The target is a DUF2732 family protein from Hyphomicrobiales, possibly one domain of a longer chain, with this sequence: MSGQVIAFPAAHLRAQIVDAARMLSETHGEAANTAYRTLMRTMADRLIAMGLSQGEMRQQILEFQGAVQLEMMAQCEREQA
The binder is a 66-residue miniprotein of two helices joined by a short loop, and it started as: SDVAERLVENAVEQFKEFRREVKEIRREARERGYSREEKLELLEEAFTRNEEARRRAAEEEALANA

Predicted structure:
Amino acid sequence: MSGQVIAFPAAHLRAQIVDAARMLSETHGEAANTAYRTLMRTMADRLIAMGLSQGEMRQQILEFQGAVQLEMMAQCEREQA
Amino acid sequence: SDVAERLVENAVEQFKEFRREVKEIRREARERGYSREEKLELLEEAFTRNEEARRRAAEEEALANA
């Protein structure tokens, strides 16, 4: 199959999302904001290295951010029981 | 690039807002005795509002750079 559609493989990103969500949930205050900035910058740099257009990078960043934030909510709700 | 920097900055700002909203919802749920279902619905609404705000900010940035 030609790789004409560039998308993150869900299986390869899931561990990163789970790990990031756990780290961010355990980090408080401005340290959490700094950690989040580093996470997003690392993702953006990766997308640039893959050669994505600006529009594709926008979409991938939005999707990644949503996945991380959703996982943070899910982890916290599970542990609050 | 400049686009990457702005996307990251927008992401950080929306992350801060999301955390603030979640913290308020969880505190209120605890203090007022919301059911688990009520809390989850409020959290889902906050997530959806934040997602919409993120998309709007990204669209506005894309148009400004066109």

The structures described here were modelled and every verdict on binding came from a computed score; nothing was measured at the bench. Each candidate carried a few replacements in the working design and took its place only if it scored better; otherwise its replacements were dropped.

The site on the target is mostly helical. Its greasy surface includes M40, M57, L62, L70, M72 and M73, with Q65 and Q69 among them and charged residues, including E30, R37, R41, R58 and E77, around them. In the starting model, binder helix 1 laid V3, A4, L7, V8, A11, V12, F15 and F18 along this surface, while helix 2 added F47 against G66, Q69, L70 and M73.

The first candidate combined V8I on helix 1 with R36K and F47Y on helix 2. Predicted affinity was essentially unchanged, so the working design stood. I8 kept M40 and R41, exchanging R37 for A44, and K36 remained peripheral. Y47 held all four of F47's neighbors and added a hydrogen bond to the backbone of G66. Elsewhere, K39 lost its salt bridge with the target's E77 and L43 lost its contact there. Keeping an aromatic ring at 47 may explain why so little changed.

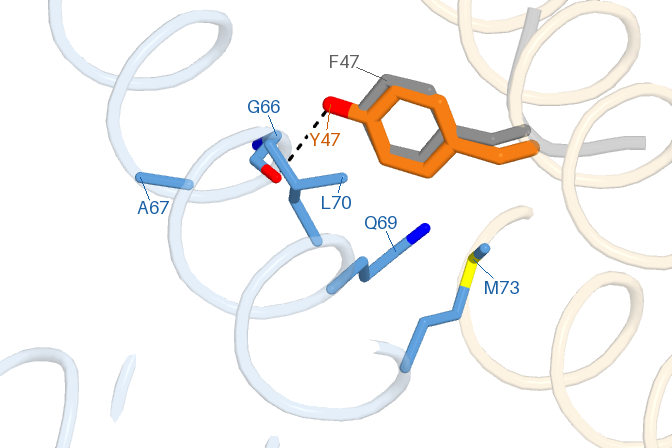
Close-up of F47Y, with G66, A67, Q69, L70 and M73 of the target. Dashes in these pictures mark polar contacts in a single prediction; a bond that most other predictions lack is treated as absent in the text.

Next came S1D at the N-terminus, with F18K and R19V in helix 1. This candidate was inferior by the score. F18 had rested on Q69 and M73; K18 bonded to Q65 instead and lost M73. V19 reached L24, Y36 and M72, where R19 had made only light contact around T27 to N33. The binder also shifted on the target, so no single replacement can be blamed, though trading a greasy ring for a charged chain beside M73 was plausibly unfavorable.

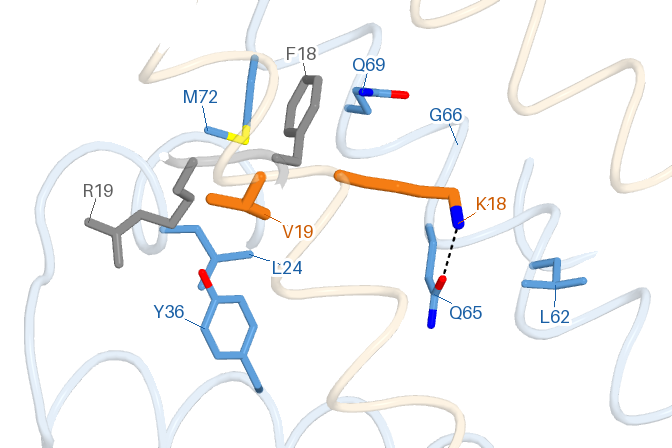
Close-up of F18K and R19V, with L24, Y36, L62, Q65, G66, Q69 and M72 of the target.

Helix 2 alone was altered in the next candidate: E44I, F47M and R54L. It brought a large predicted loss. I44 gained a contact with M73 and L54 added L62 to R54's contact with Q65, but M47 kept only L70 and M73, giving up G66 and Q69. The loss of the flat aromatic ring may have contributed; the contacts do not account for the size of the drop.

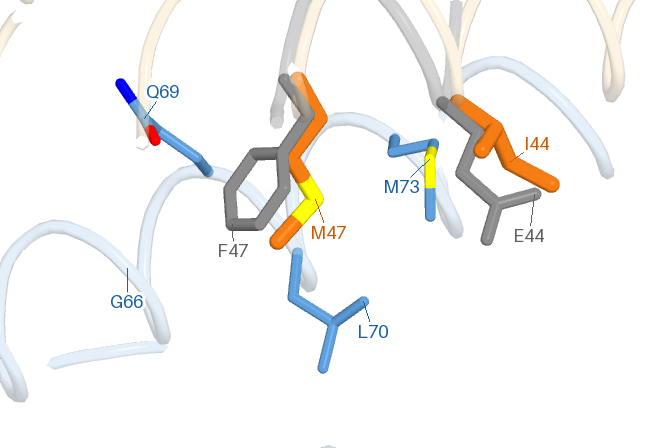
Close-up of F47M and E44I, with G66, Q69, L70 and M73 of the target.

A11L and K16T in helix 1 were then joined with R54Y in helix 2, and predicted affinity fell. On paper the contacts grew: L11 touched L62 and Q65 as well as M40, T16 bonded to N33, and Y54 added L62 and a hydrogen bond to the backbone of G66. A4 lost M57, and K39 and L43 lost E77, but the first candidate had also lost those E77 contacts without a penalty. The contacts leave this result unexplained.

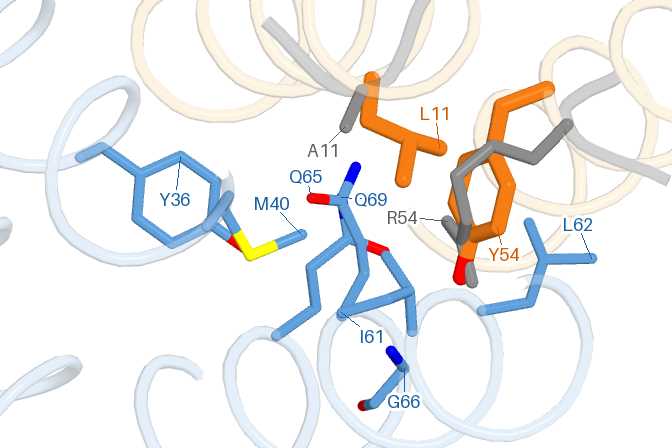
Close-up of A11L and R54Y, with Y36, M40, I61, L62, Q65, G66 and Q69 of the target.

The following candidate paired F15Y in helix 1 with R36S and F47V in helix 2. It was predicted to diminish binding. Y15 kept Y36 and M72 but exchanged L24 for A32, S36 had no steady contact, and V47 gave up G66 while holding Q69, L70 and M73. A likely factor was V47's small side chain, which fills less space than a phenyl ring, although F15Y changed at the same time.

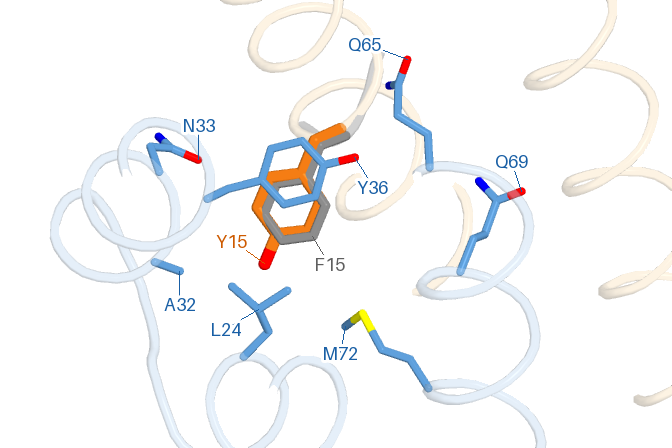
Close-up of F15Y, with L24, A32, N33, Y36, Q65, Q69 and M72 of the target.

R26K, near the end of helix 1, was tried with R55L and N65S on helix 2. The score hardly moved, and the working design was kept. R26 had touched C76 and Q80, bonded to Q80 and formed a salt bridge with E77; K26 only grazed C76. Positions 55 and 65 stayed at the fringe, near L62 and R58. The lysine kept the positive charge near E77, which may have softened the loss of direct contacts.

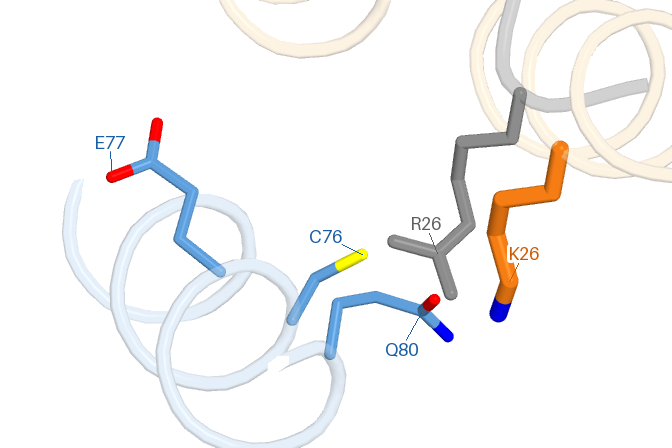
Close-up of R26K, with C76, E77 and Q80 of the target.

V12E in helix 1 was then combined with R36K and N65S in helix 2. This one gave a predicted gain, and all three replacements were carried forward. V12 had leaned on R37; E12 stayed there and formed a salt bridge with it, despite lying close to the like-charged E30. F15 also picked up N33. K36 and S65 remained marginal, so the new pairing of opposite charges is the likeliest source of the gain, though it was not tested alone.

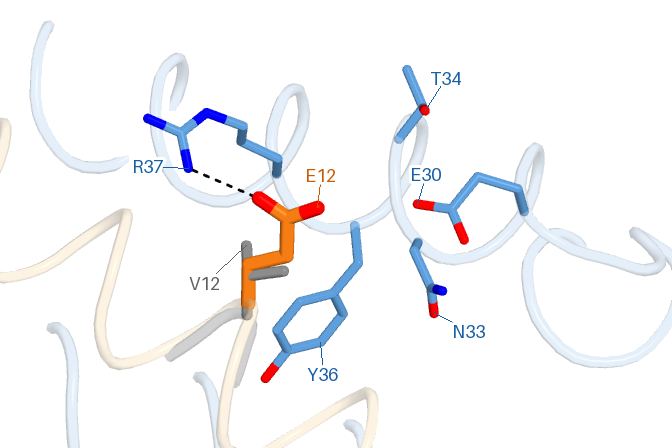
Close-up of V12E, with E30, N33, T34, Y36 and R37 of the target.

With E12, K36 and S65 in place, the next candidate changed helix 1 only: E5K, F15L and R19P. Predicted affinity fell sharply. L15 kept Y36 but lost L24, N33 and M72, gaining Q69. R19 had bonded to N33 and to the backbone of G29; P19 lost both and lay against L24 and M72. K5 lost its light touch on R41, a residue of like charge. Proline cannot supply arginine's polar contacts and tends to disturb a helix, which may explain part of the fall.

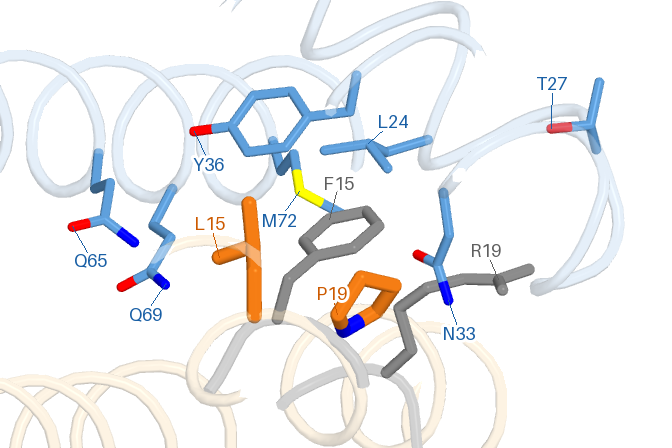
Close-up of F15L and R19P, with L24, T27, N33, Y36, Q65, Q69 and M72 of the target.

E12P and R19K in helix 1 joined F47Y in helix 2. The result was another large predicted loss. P12 gave up the salt bridge with R37 and touched N33 and Y36; K19 moved to S25, and Y47 bonded to the backbone of G66 but lost M73. L7 also lost M57. Since F47Y had earlier been part of a neutral candidate, proline within helix 1 looks the more probable culprit.

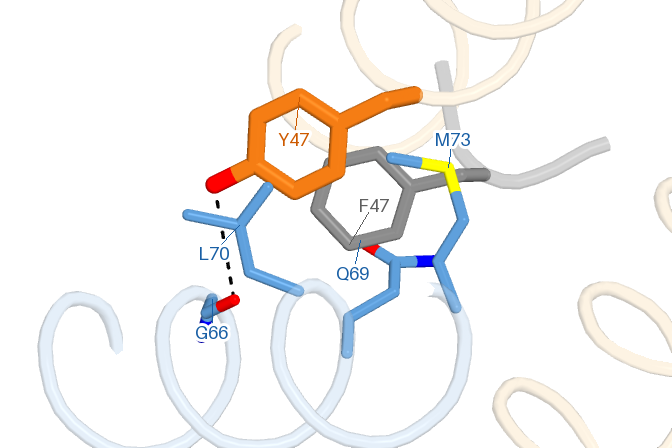
Close-up of F47Y, with G66, Q69, L70 and M73 of the target.

A4E and R26W in helix 1 were tested alongside E61W near the end of helix 2. By the score, this candidate was far inferior. A4 had sat on M57; E4 turned to A44 and I48, close to the target's acidic D45. W26 kept C76 and added Q80, while W61 lost E61's salt bridge with R58. Charge offers a plausible reason: one acid was placed near another, and an existing opposite-charge pair was given up.

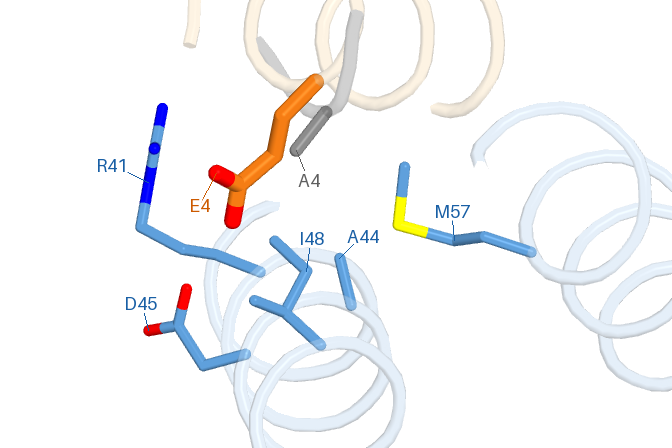
Close-up of A4E, with R41, A44, D45, I48 and M57 of the target.

Two aromatics entered helix 1, E12W and R26F, with E44V in helix 2. Binding was predicted to be much weaker. W12 covered N33, Y36 and R37, but could not form E12's salt bridge with R37. F26 touched C76 and Q80, and V44 merely brushed M73. A4 lost M57, and F15 and K16 both lost N33. The missing charge pair may have outweighed the wider contact of the indole.

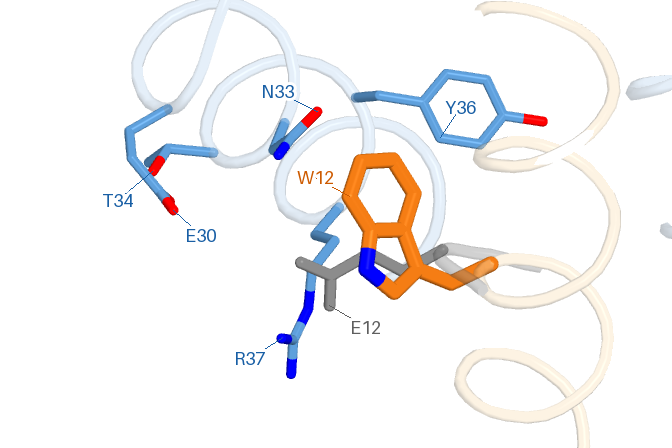
Close-up of E12W, with E30, N33, T34, Y36 and R37 of the target.

S1K at the N-terminus, R19K in helix 1 and K39M in helix 2 made up the next candidate. It showed a predicted loss. K19 kept R19's hydrogen bonds to N33 and the backbone of G29, and K1 lost only slight contacts with I48 and M57. M39 still touched Q80 but no longer bonded to it. Replacing a charged, polar group with a greasy one beside Q80 may have cost something, even though E12, F15 and K36 each gained a neighbor.

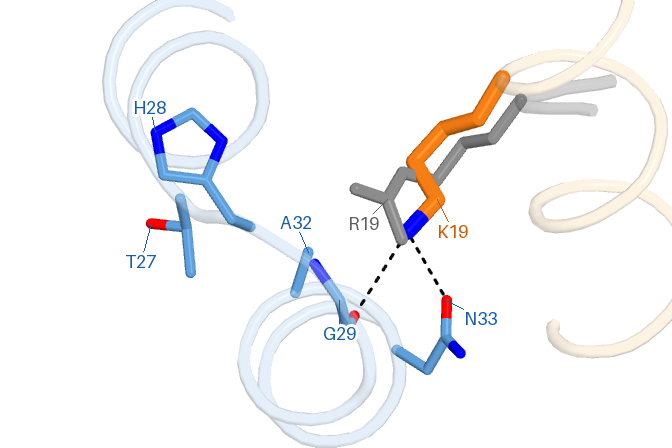
Close-up of R19K, with T27, H28, G29, A32 and N33 of the target.

V3Y, E9K and F15H all fell in helix 1. Predicted affinity dropped by a wide margin. Y3 kept Q54 and M57 and added a hydrogen bond to R58, while K9 lost a light contact with the like-charged R37. H15 retained Y36 and M72 but not L24 or N33, and E61 lost its salt bridge with R58. Histidine's ring is smaller and more polar than phenylalanine's, a likely handicap in this greasy pocket.

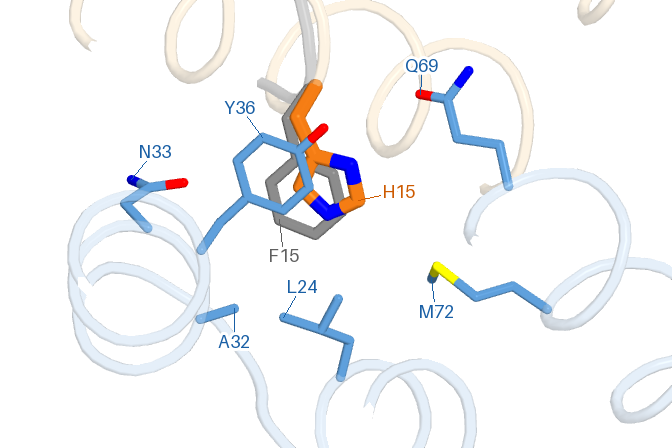
Close-up of F15H, with L24, A32, N33, Y36, Q69 and M72 of the target.

A11R in helix 1 came with L43F and A62K in helix 2. Here too the predicted loss was large. A11 had touched M40 and Q65; R11 lost M40, reached L62 and bonded to Q65. F43 added C76 to M73, K62 still met R58, and E5 gained a salt bridge with R41. A long charged chain in place of a small nonpolar one at 11 is a plausible cause, but K62 also set positive charge beside R58.

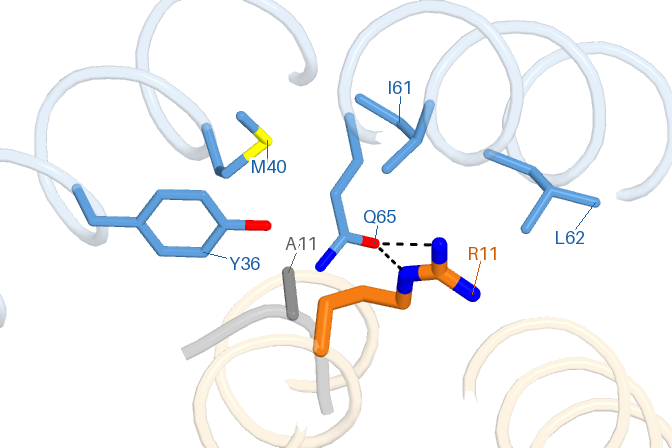
Close-up of A11R, with Y36, M40, I61, L62 and Q65 of the target.

V8I returned, now with F18Q in helix 1 and L43M in helix 2. The candidate was inferior by the score. I8 kept R37, M40 and R41 and added A44, and E5 gained a salt bridge with R41. Q18, however, held Q69 but lost M73, which M43 now only grazed. A polar amide is a poorer partner for methionine than a phenyl ring, so F18Q may have contributed.

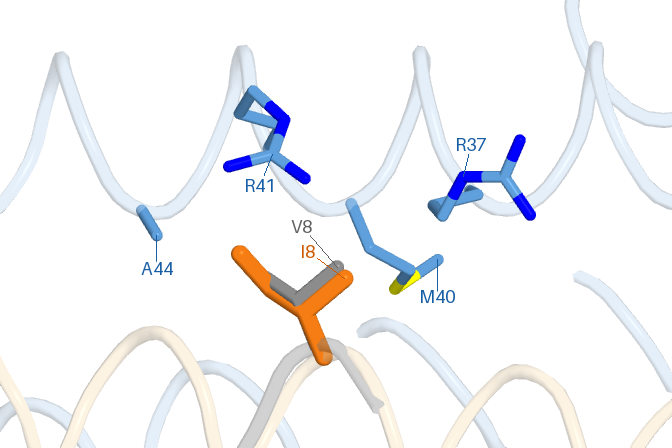
Close-up of V8I, with R37, M40, R41 and A44 of the target.

A4V, A11R and K16R were placed together along helix 1. The score again fell steeply. V4 left M57 for R41 and A44. R11 lost M40 but stayed by Q65, with its own backbone bonded to Y36 and Q65. R16 kept K16's contact with N33, while F15 lost N33 and F18 lost M73. The large charged residue at 11 is again a reasonable suspect, though A4V was present too.

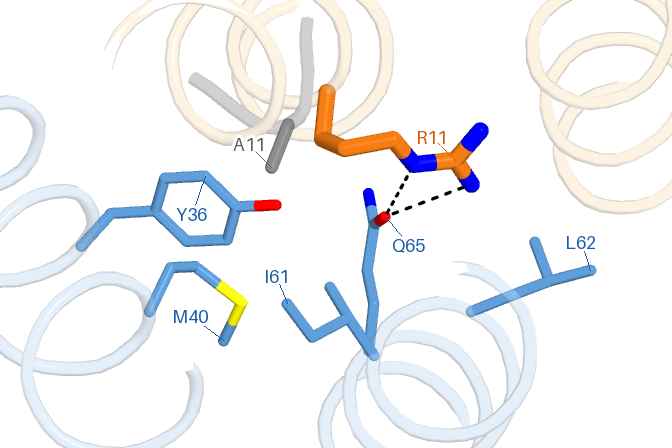
Close-up of A11R, with Y36, M40, I61, L62 and Q65 of the target.

Last came A11I and K16R in helix 1 with L40M in helix 2. This candidate was predicted to boost binding, and its three replacements joined the working design. I11 stayed on M40 but lost Q65. R16 kept N33 and added a salt bridge with E30, and M40 of the binder reached M73 and E77, where L40 had no steady contact. F15 exchanged L24 and M72 for R37. The new charge pair and the added greasy contact are both plausible contributors, and the test did not separate them.

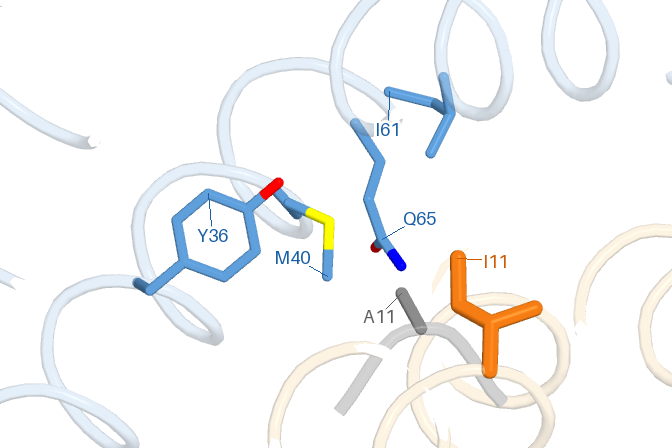
Close-up of A11I, with Y36, M40, I61 and Q65 of the target.

That candidate was the best of the run, predicted to bind better than the start, and it carries A11I, V12E, K16R, R36K, L40M and N65S: SDVAERLVENIEEQFREFRREVKEIRREARERGYSKEEKMELLEEAFTRNEEARRRAAEEEALASA

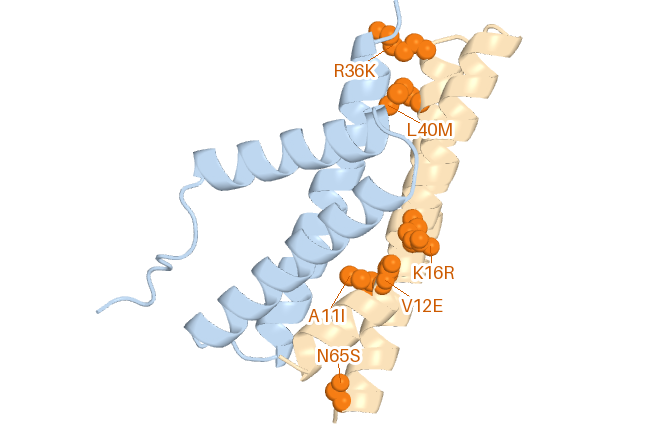
The whole final complex, target in pale blue and binder in pale orange, with the side chains that differ from the start as orange spheres.

The predictions favor a binder whose first helix carries most of the interface. Positions 15 and 18 appear to want phenylalanine: Y, L and H at 15 and K and Q at 18 all came with losses, always in company. Position 47 wants an aromatic ring; M and V accompanied losses, while Y was neutral once and part of a large loss once. Position 11 favors a compact nonpolar residue facing M40. Isoleucine was in the best design, leucine in a weaker one, and arginine in two much weaker ones.

Charge matters around that core. Glutamate at 12 suits R37, and P and W there both came with large losses. Arginine at 16 can pair with E30, but it also appeared in a failed combination, so it is not sufficient by itself. R19 is best kept for its polar contacts around G29 and N33, and E61 for its salt bridge with R58. Position 4 is best left as alanine, since E and V both came with steep falls. Position 26 tolerated lysine in a neutral candidate, whereas W and F accompanied large losses.

What to avoid, then, is proline within helix 1, a charged or polar group in place of the phenylalanines, and acids set close to D45. Because replacements were always tested in groups, these remain leanings of the model, not proven rules.